Changing an antibody against a Thermoproteaceae nucleotidyltransferase domain

Our target is a polymerase beta nucleotidyltransferase domain-containing protein from Thermoproteaceae: MRLVYRIDVETALERIRPILSKRRLAVLFGSALYSQEVHDIDILIDGRDLEEALRLAAELELAIRAPADVVPLELAPPCLVAEALAKGVIITADPDYLDGAAYLAVGQCQDLLLKLREVGIIL

We start from this antibody Fv, numbered sequentially along each chain, with H: marking heavy-chain residues, L: light-chain residues and no prefix the target's: VH: QVQLVQSGAEVKKPGASVKVSCKASGYTSYYYSMHWVRQAPGQGLEWMGETRVNVGFTTYNEKFKGKATMTRDTSTSTAYMELSSLRSEDTAVYYCTIMGRPRQYFDYWGQGTLVTVSS VL: DIVMTQTPLSLSVTPGQPASISCRSSQSLVTFFGNNDLEWYLQKPGQSPKLLIYKASNRYSGVPDRFSGSGSGTDFTLKISRVEAEDVGVYYCFQNFLFPPTFGQGTKLEIK

Modelled complex:
Amino acid sequence: MRLVYRIDVETALERIRPILSKRRLAVLFGSALYSQEVHDIDILIDGRDLEEALRLAAELELAIRAPADVVPLELAPPCLVAEALAKGVIITADPDYLDGAAYLAVGQCQDLLLKLREVGIIL
Amino acid sequence: QVQLVQSGAEVKKPGASVKVSCKASGYTSYYYSMHWVRQAPGQGLEWMGETRVNVGFTTYNEKFKGKATMTRDTSTSTAYMELSSLRSEDTAVYYCTIMGRPRQYFDYWGQGTLVTVSS
Amino acid sequence: DIVMTQTPLSLSVTPGQPASISCRSSQSLVTFFGNNDLEWYLQKPGQSPKLLIYKASNRYSGVPDRFSGSGSGTDFTLKISRVEAEDVGVYYCFQNFLFPPTFGQGTKLEIK
Repeated sequence: MRLVYRIDVETALERIRPILSKRRLAVLFGSALYSQEVHDIDILIDGRDLEEALRLAAELELAIRAPADVVPLELAPPCLVAEALAKGVIITADPDYLDGAAYLAVGQCQDLLLKLREVGIIL
Repeated sequence: QVQLVQSGAEVKKPGASVKVSCKASGYTSYYYSMHWVRQAPGQGLEWMGETRVNVGFTTYNEKFKGKATMTRDTSTSTAYMELSSLRSEDTAVYYCTIMGRPRQYFDYWGQGTLVTVSS
Repeated sequence: DIVMTQTPLSLSVTPGQPASISCRSSQSLVTFFGNNDLEWYLQKPGQSPKLLIYKASNRYSGVPDRFSGSGSGTDFTLKISRVEAEDVGVYYCFQNFLFPPTFGQGTKLEIK
């Protein structure tokens, strides 16, 4: 059974910002955008280094006293990335990196949705 | 008390430019985006674009790429929208509005700026 | 672009009577987390728009409880249980789930 944590998201963002400030991209996404009762805080970061992401998640968890999940952008599904960039809280970003990531993720997500509609999996 | 105050009405000739300002006061969140919404006379609302203020990232509705340029000055808490190469169909009221993050709705609106383009 | 279709485009209501406004989207507005990313705004005559409802059914702070929102997926409804004179204006539904964000064409509410 997974615990549900009640988190003041604005306070959590304040605590994690200095930890994430040197990233080329850090974005809060997931259920914390819609609820203050969550299983964890989800963060998208630049790159593909999963071991770095796990170490960062542990550091974030200590800062917010709740579980954190850190997802490298290059390892994430494109529609998740597209939604995170569109709806998420951009904590920090290199403008050129963000622009390139958004362009790629939106295009890849749209292509996937068209293919799923063609085979009848979604409408 | 959150308040968005926009610059005054403008009358311009075709081909000119106009820059509309929107000063936010009393808004305390570090993370917000400023959005611009247009309303042509007697018409509905149309979303033009947004600027994520903390990082300066702007996303435009394709319809307004090349027409609108959205910027901000964090030191004065002021957002700007410049319209170039004005035509008569650019005549409208232009609203600024805040979308707080992570709450994603427009809870504060400017009073609107009427831009009139006439020869 | 996602098309937001409102019906009716205009309605005239006797004070104290209910009113209902429909909004239909060309694609589902259900987010990954099961929320319907739809909002309702009221623009009173000569004023800026004001938020009434977010996430299809949640009343914004200070909005009277005679306003309620419902619906899911592609079909949404705003209801006013007893229309008052101050409710006059144009009502817009709005989605910011898929890019670009789009408004419905508006529903003008008048007092009969």

Every structure and outcome here is computed, and none has been measured.

We begin in CDR-H1, with lysine in place of H:Tyr31. The modelled interface deteriorates sharply. The tyrosine lies against Leu13, Val89 and Ile91, where a target helix meets a strand, and with lysine no reliable pose emerges. A flexible, charged side chain is probably poor cover for this hydrophobic patch.

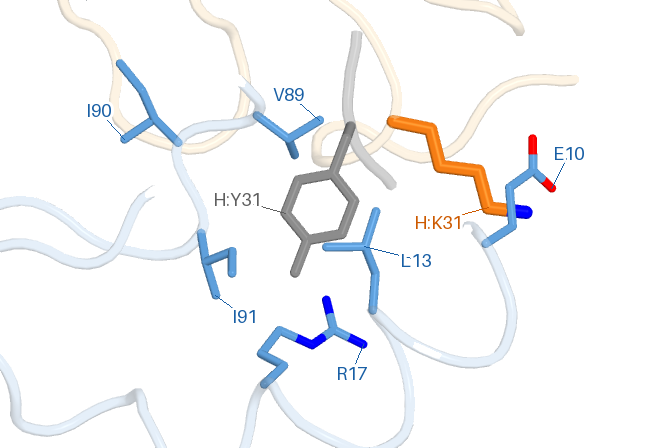
Lysine in place of H:Tyr31, overlaid on the parent's pose near Leu13, Val89 and Ile91, with the old side chain gray, the new one orange and target residues blue. In every panel, a dashed line is a polar contact in that particular model; the discussion ignores those that don't recur across predictions.

Next we put histidine in place of the same H:Tyr31. This is predicted to be very damaging, and again the antibody cannot be placed with confidence. Histidine keeps a ring, but a smaller, more polar one, so both results suggest that the patch needs a broad nonpolar face.

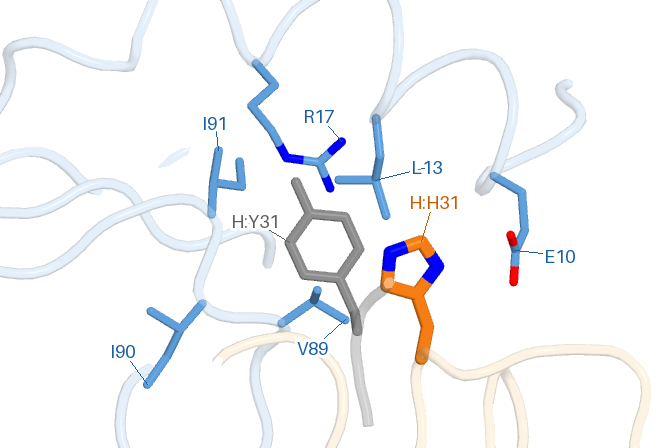
Histidine in place of H:Tyr31, with Leu13, Val89 and Ile91.

In CDR-H2, we try glutamine in place of H:Val55. The modelled interaction gets much weaker. Valine rests on Ile90 and Thr92 of the target strand, whereas the variant has no dependable pose. A long, polar side chain may fit badly where a compact, nonpolar one sat.

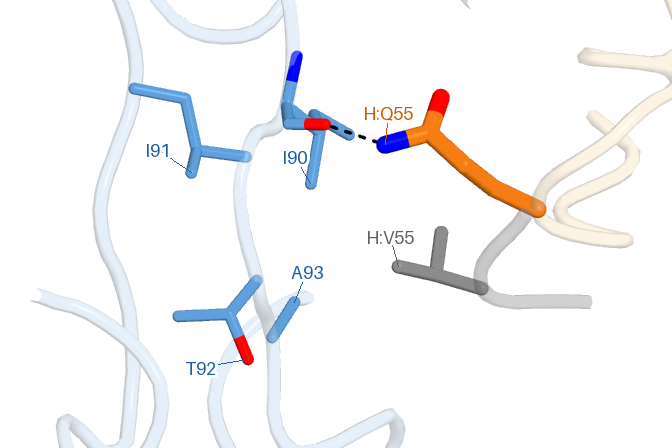
Glutamine in place of H:Val55, beside Ile90 and Thr92.

Over in CDR-L1, the change is asparagine in place of L:Phe32. It is predicted to do severe damage, leaving the complex without a trustworthy pose. The phenylalanine only grazes Glu83, so its contacts do not explain a loss this large.

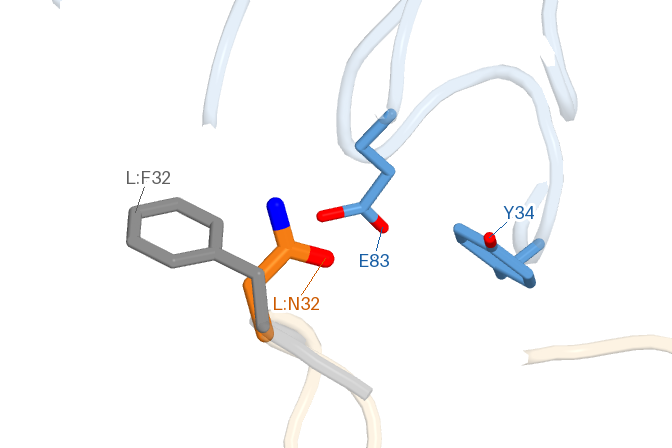
Asparagine in place of L:Phe32, overlaid on the parent's pose near Tyr34 and Glu83.

Back in CDR-H2, we put tryptophan in place of H:Phe57. The modelled interface improves, and this becomes the parent. Phenylalanine touches Leu98 and Asp99. Tryptophan keeps Leu98, reaches Ile90, Pro95 and Ala102, and hydrogen bonds to Asp99. Its larger ring system and NH donor seem well matched to a hydrophobic site with an acidic edge.

Elsewhere, H:Arg101 gains a hydrogen bond to the Gly88 backbone, L:Thr31 meets Glu83 and L:Phe32 meets Leu80, while H:Gln104 loses its bond to the Lys87 backbone.

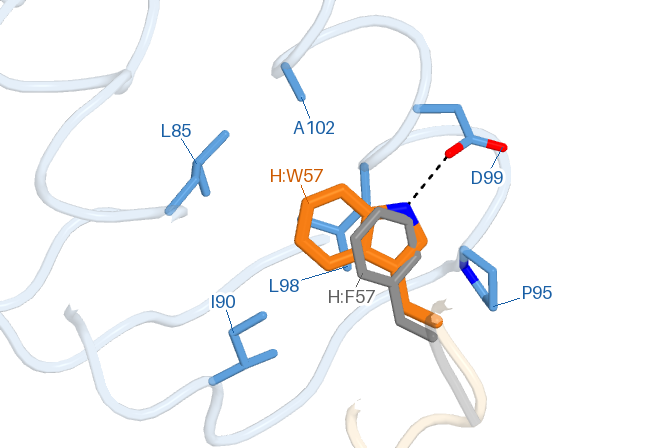
Tryptophan in place of H:Phe57, among Ile90, Pro95, Leu98, Asp99 and Ala102.

Now consider tyrosine in place of L:Phe33, in CDR-L1. It is predicted to be tolerated, with no real gain, so the parent stays. Phenylalanine lies against Phe29, Gly30 and Glu83. Tyrosine touches Gly30 and Tyr34 and hydrogen bonds to the Gly30 backbone, while L:Asn35 loses Tyr34. The gains and losses appear to cancel.

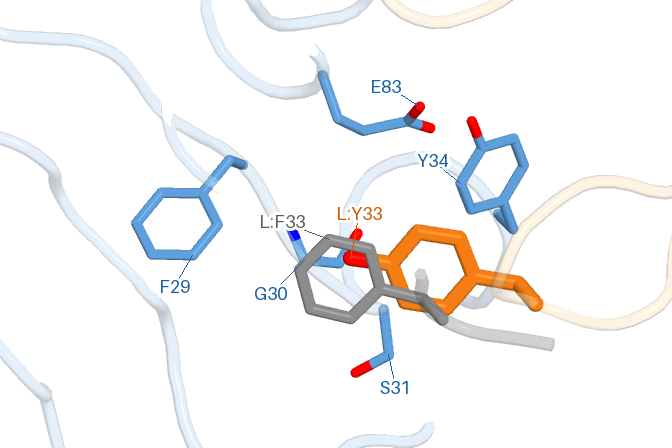
Tyrosine in place of L:Phe33, near Phe29, Gly30, Tyr34 and Glu83.

With isoleucine in place of H:Met34, in CDR-H1, the modelled interface is essentially unchanged, and we keep the parent. Neither side chain makes a lasting contact with the target, which may be why this hydrophobic swap matters so little.

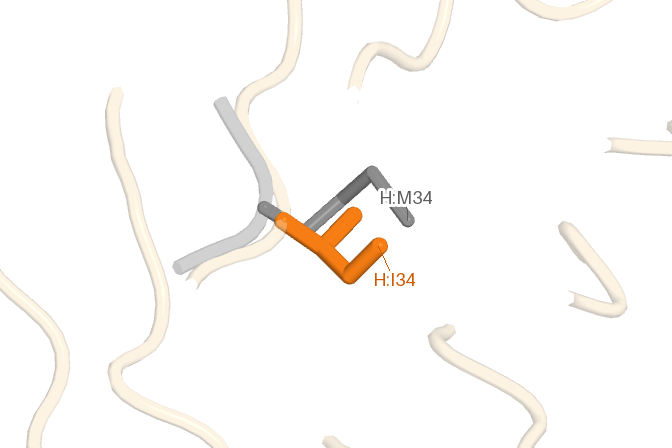
Isoleucine in place of H:Met34, with no target residue close enough to show.

The next step puts tryptophan in place of L:Asp37, in CDR-L1. Here the modelled interaction gets far weaker. Aspartate forms a salt bridge with Lys87, and with tryptophan no convincing pose is found. The change removes a charge partner and adds bulk, and either could be responsible.

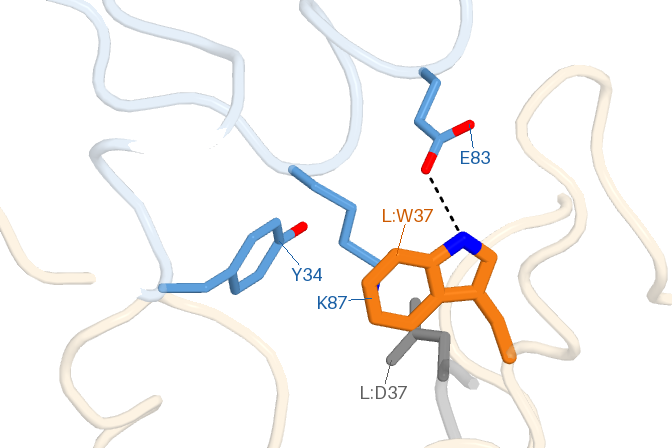
Tryptophan in place of L:Asp37, near Tyr34, Glu83 and Lys87.

What about glutamine in place of H:Asn54, in CDR-H2? The modelled interface deteriorates badly. Asparagine hydrogen bonds to the backbone of Ile90, while the variant's pose is uncertain. Both residues carry an amide, so the likely problem is reach: one extra methylene can carry it past a fixed backbone partner.

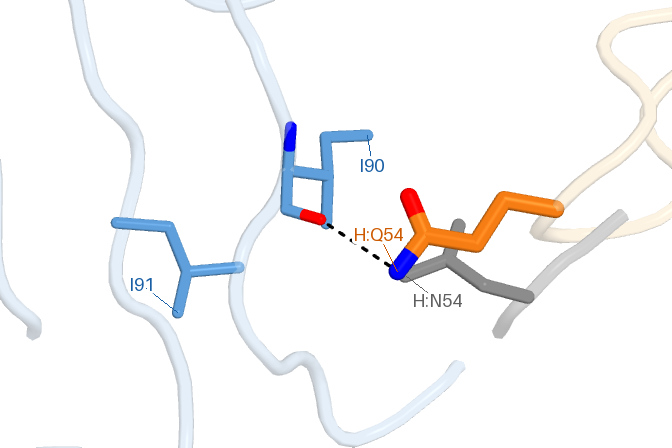
Glutamine in place of H:Asn54, beside Ile90 and Ile91.

Further along that loop, we try asparagine in place of H:Thr58. The change is predicted to be tolerated but brings no advantage, and we leave it behind. Both small polar residues merely brush Asp99, so the target probably asks little of this position.

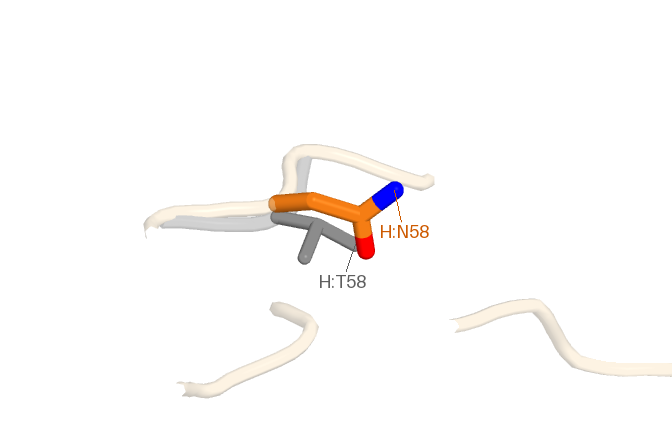
Asparagine in place of H:Thr58, with no target residue near enough to draw.

We then put alanine in place of H:Val55. The modelled interaction gets much weaker. Alanine still touches Ile90 but no longer reaches Thr92. Elsewhere, L:Asn35 loses Tyr34 and H:Gln104 regains its bond to the Lys87 backbone. Taken with glutamine, this suggests a site that needs valine's size and branched shape.

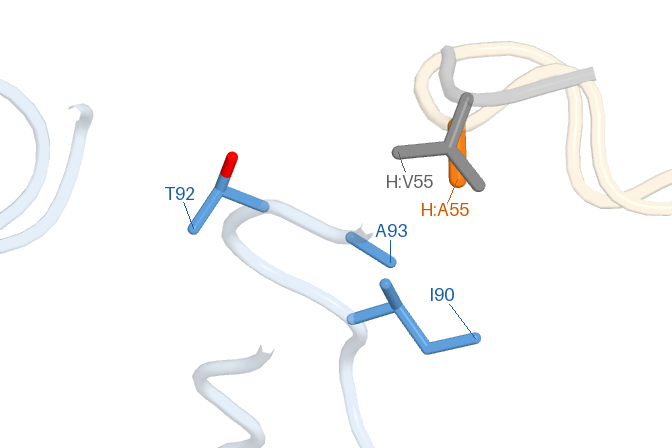
Alanine in place of H:Val55, with Ile90, Thr92 and Ala93.

This step combines isoleucine in place of H:Arg101, in CDR-H3, with tyrosine in place of L:Phe33. The pair is predicted to be advantageous, and both enter the parent. Arginine touches Val89 and hydrogen bonds to the backbone of Ala86, Lys87 and Gly88. Isoleucine keeps only Val89, a natural partner for a nonpolar side chain. The tyrosine retains Glu83 but lacks the contacts with Phe29 and Gly30.

Around them, H:Ser29 gains a hydrogen bond to Glu10, H:Val55 reaches Ala93 and H:Pro102 reaches Tyr34. Meanwhile H:Tyr31 loses Ile90, H:Gln104 loses its packing against Lys87, and L:Gln27 its hydrogen bond to Arg117. Tyrosine alone made little difference, which points toward the isoleucine, though it may need the tyrosine alongside it.

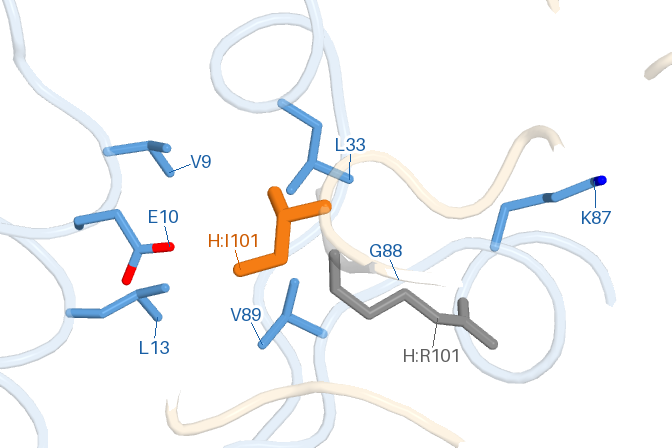
Isoleucine in place of H:Arg101, near Val9, Leu13, Lys87, Gly88 and Val89.

Now we pair serine in place of H:Arg103, in CDR-H3, with tyrosine in place of L:Phe97, in CDR-L3. The modelled interface deteriorates, so the parent stands. Arginine hydrogen bonds to the Ala86 backbone, lies along Lys87 and bonds to it through its own main chain. Serine instead makes a backbone-to-backbone hydrogen bond with Leu33. The tyrosine rests on Glu83, which phenylalanine only skimmed.

H:Gln104 recovers its bond to the Lys87 backbone, but H:Val55 loses Thr92 and Ala93, and H:Pro102 loses Tyr34. Giving up arginine's long reach is a plausible cause, but we cannot separate the two changes.

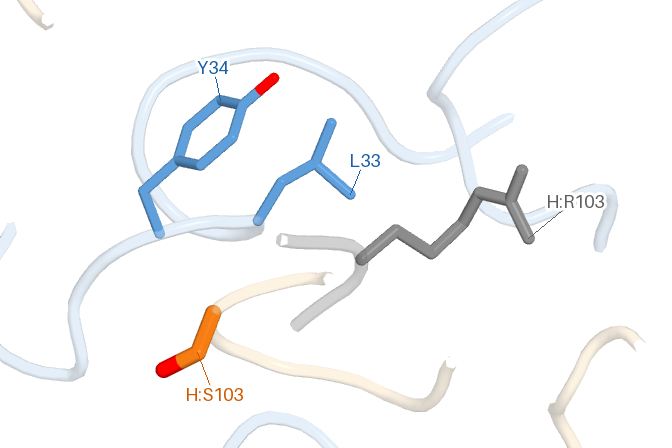
Serine in place of H:Arg103, with the parent overlaid on the new pose near Leu33 and Tyr34.

Staying in CDR-L3, we put threonine in place of L:Pro100. The modelled interaction gets stronger, and we carry this forward. Neither residue has a steady contact with the target, but the neighbors gain: L:Leu98 settles against Ala82 and Ala86, and L:Phe99 against Leu85, while H:Val55 loses Ala93. Removing proline's constraint may let the loop lie more closely along the target helix.

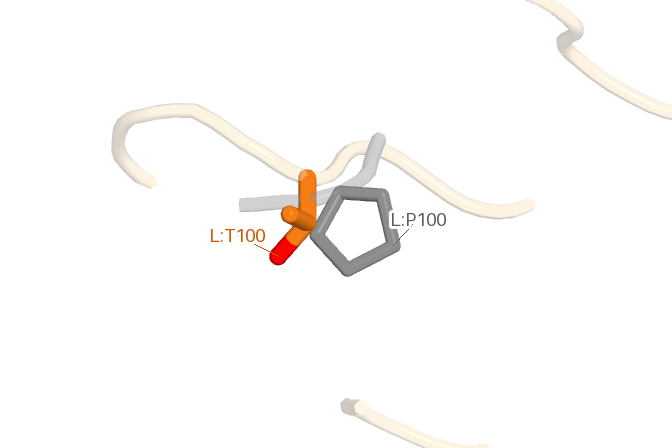
Threonine in place of L:Pro100, with no target residue within drawing range.

Then come isoleucine in place of H:Pro102, in CDR-H3, and methionine in place of L:Phe99, in CDR-L3. The modelled interface is about the same, and neither is kept. Isoleucine touches Leu33 and Tyr34, as proline does. Methionine keeps Ala86 and Val106 but loses Leu85 and Ala102.

L:Tyr33 gains packing and a hydrogen bond at Gly30, while H:Ser29 loses Glu10, L:Phe32 loses Cys79 and L:Leu98 loses Ala86. Both swaps preserve nonpolar character, which may explain the tolerance.

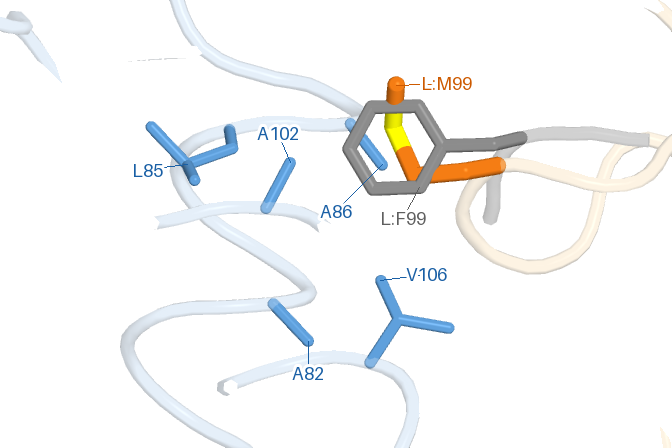
Methionine in place of L:Phe99, near Leu85, Ala86, Ala102 and Val106.

The best design overall carries H:Trp57, H:Ile101, L:Tyr33 and L:Thr100. Its modelled interface is confidently placed and greatly improved over the start. Here is its sequence: VH: QVQLVQSGAEVKKPGASVKVSCKASGYTSYYYSMHWVRQAPGQGLEWMGETRVNVGWTTYNEKFKGKATMTRDTSTSTAYMELSSLRSEDTAVYYCTIMGIPRQYFDYWGQGTLVTVSS VL: DIVMTQTPLSLSVTPGQPASISCRSSQSLVTFYGNNDLEWYLQKPGQSPKLLIYKASNRYSGVPDRFSGSGSGTDFTLKISRVEAEDVGVYYCFQNFLFTPTFGQGTKLEIK

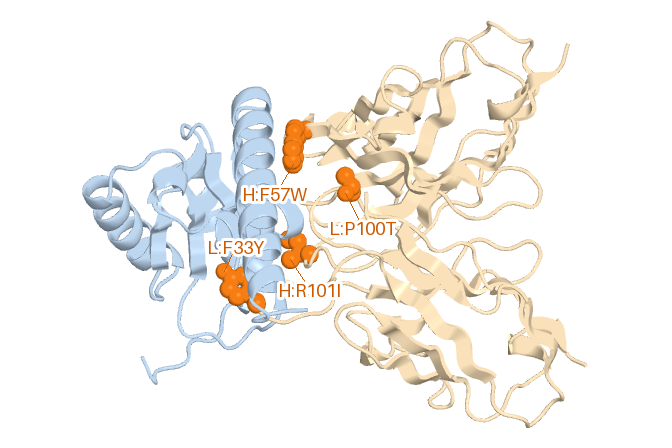
The whole final complex, with the target pale blue, the binder pale orange and side chains that differ from the start as orange spheres.

So what does this target want? The predictions favor hydrophobic cover around its strand: tyrosine at H:31 against Leu13 and Val89, valine at H:55 on Ile90 and Thr92, and tryptophan at H:57 between Ile90, Leu98 and Ala102, bonded to Asp99. Isoleucine at H:101, on Val89, is favored together with tyrosine at L:33. The nonpolar L:Phe32, L:Leu98 and L:Phe99 cover the helix from Cys79 to Ala86, the latter two apparently helped by threonine at L:100.

The favored polar anchors are H:Asn54 on the Ile90 backbone and L:Asp37 opposite Lys87. H:Arg52, never varied, and H:Arg103 add hydrogen bonds to the backbone between Leu85 and Gly88. The predictions argue against lysine or histidine at H:31, glutamine or alanine at H:55, asparagine at L:32, a longer amide at H:54, and trading the acid at L:37 for a bulky ring.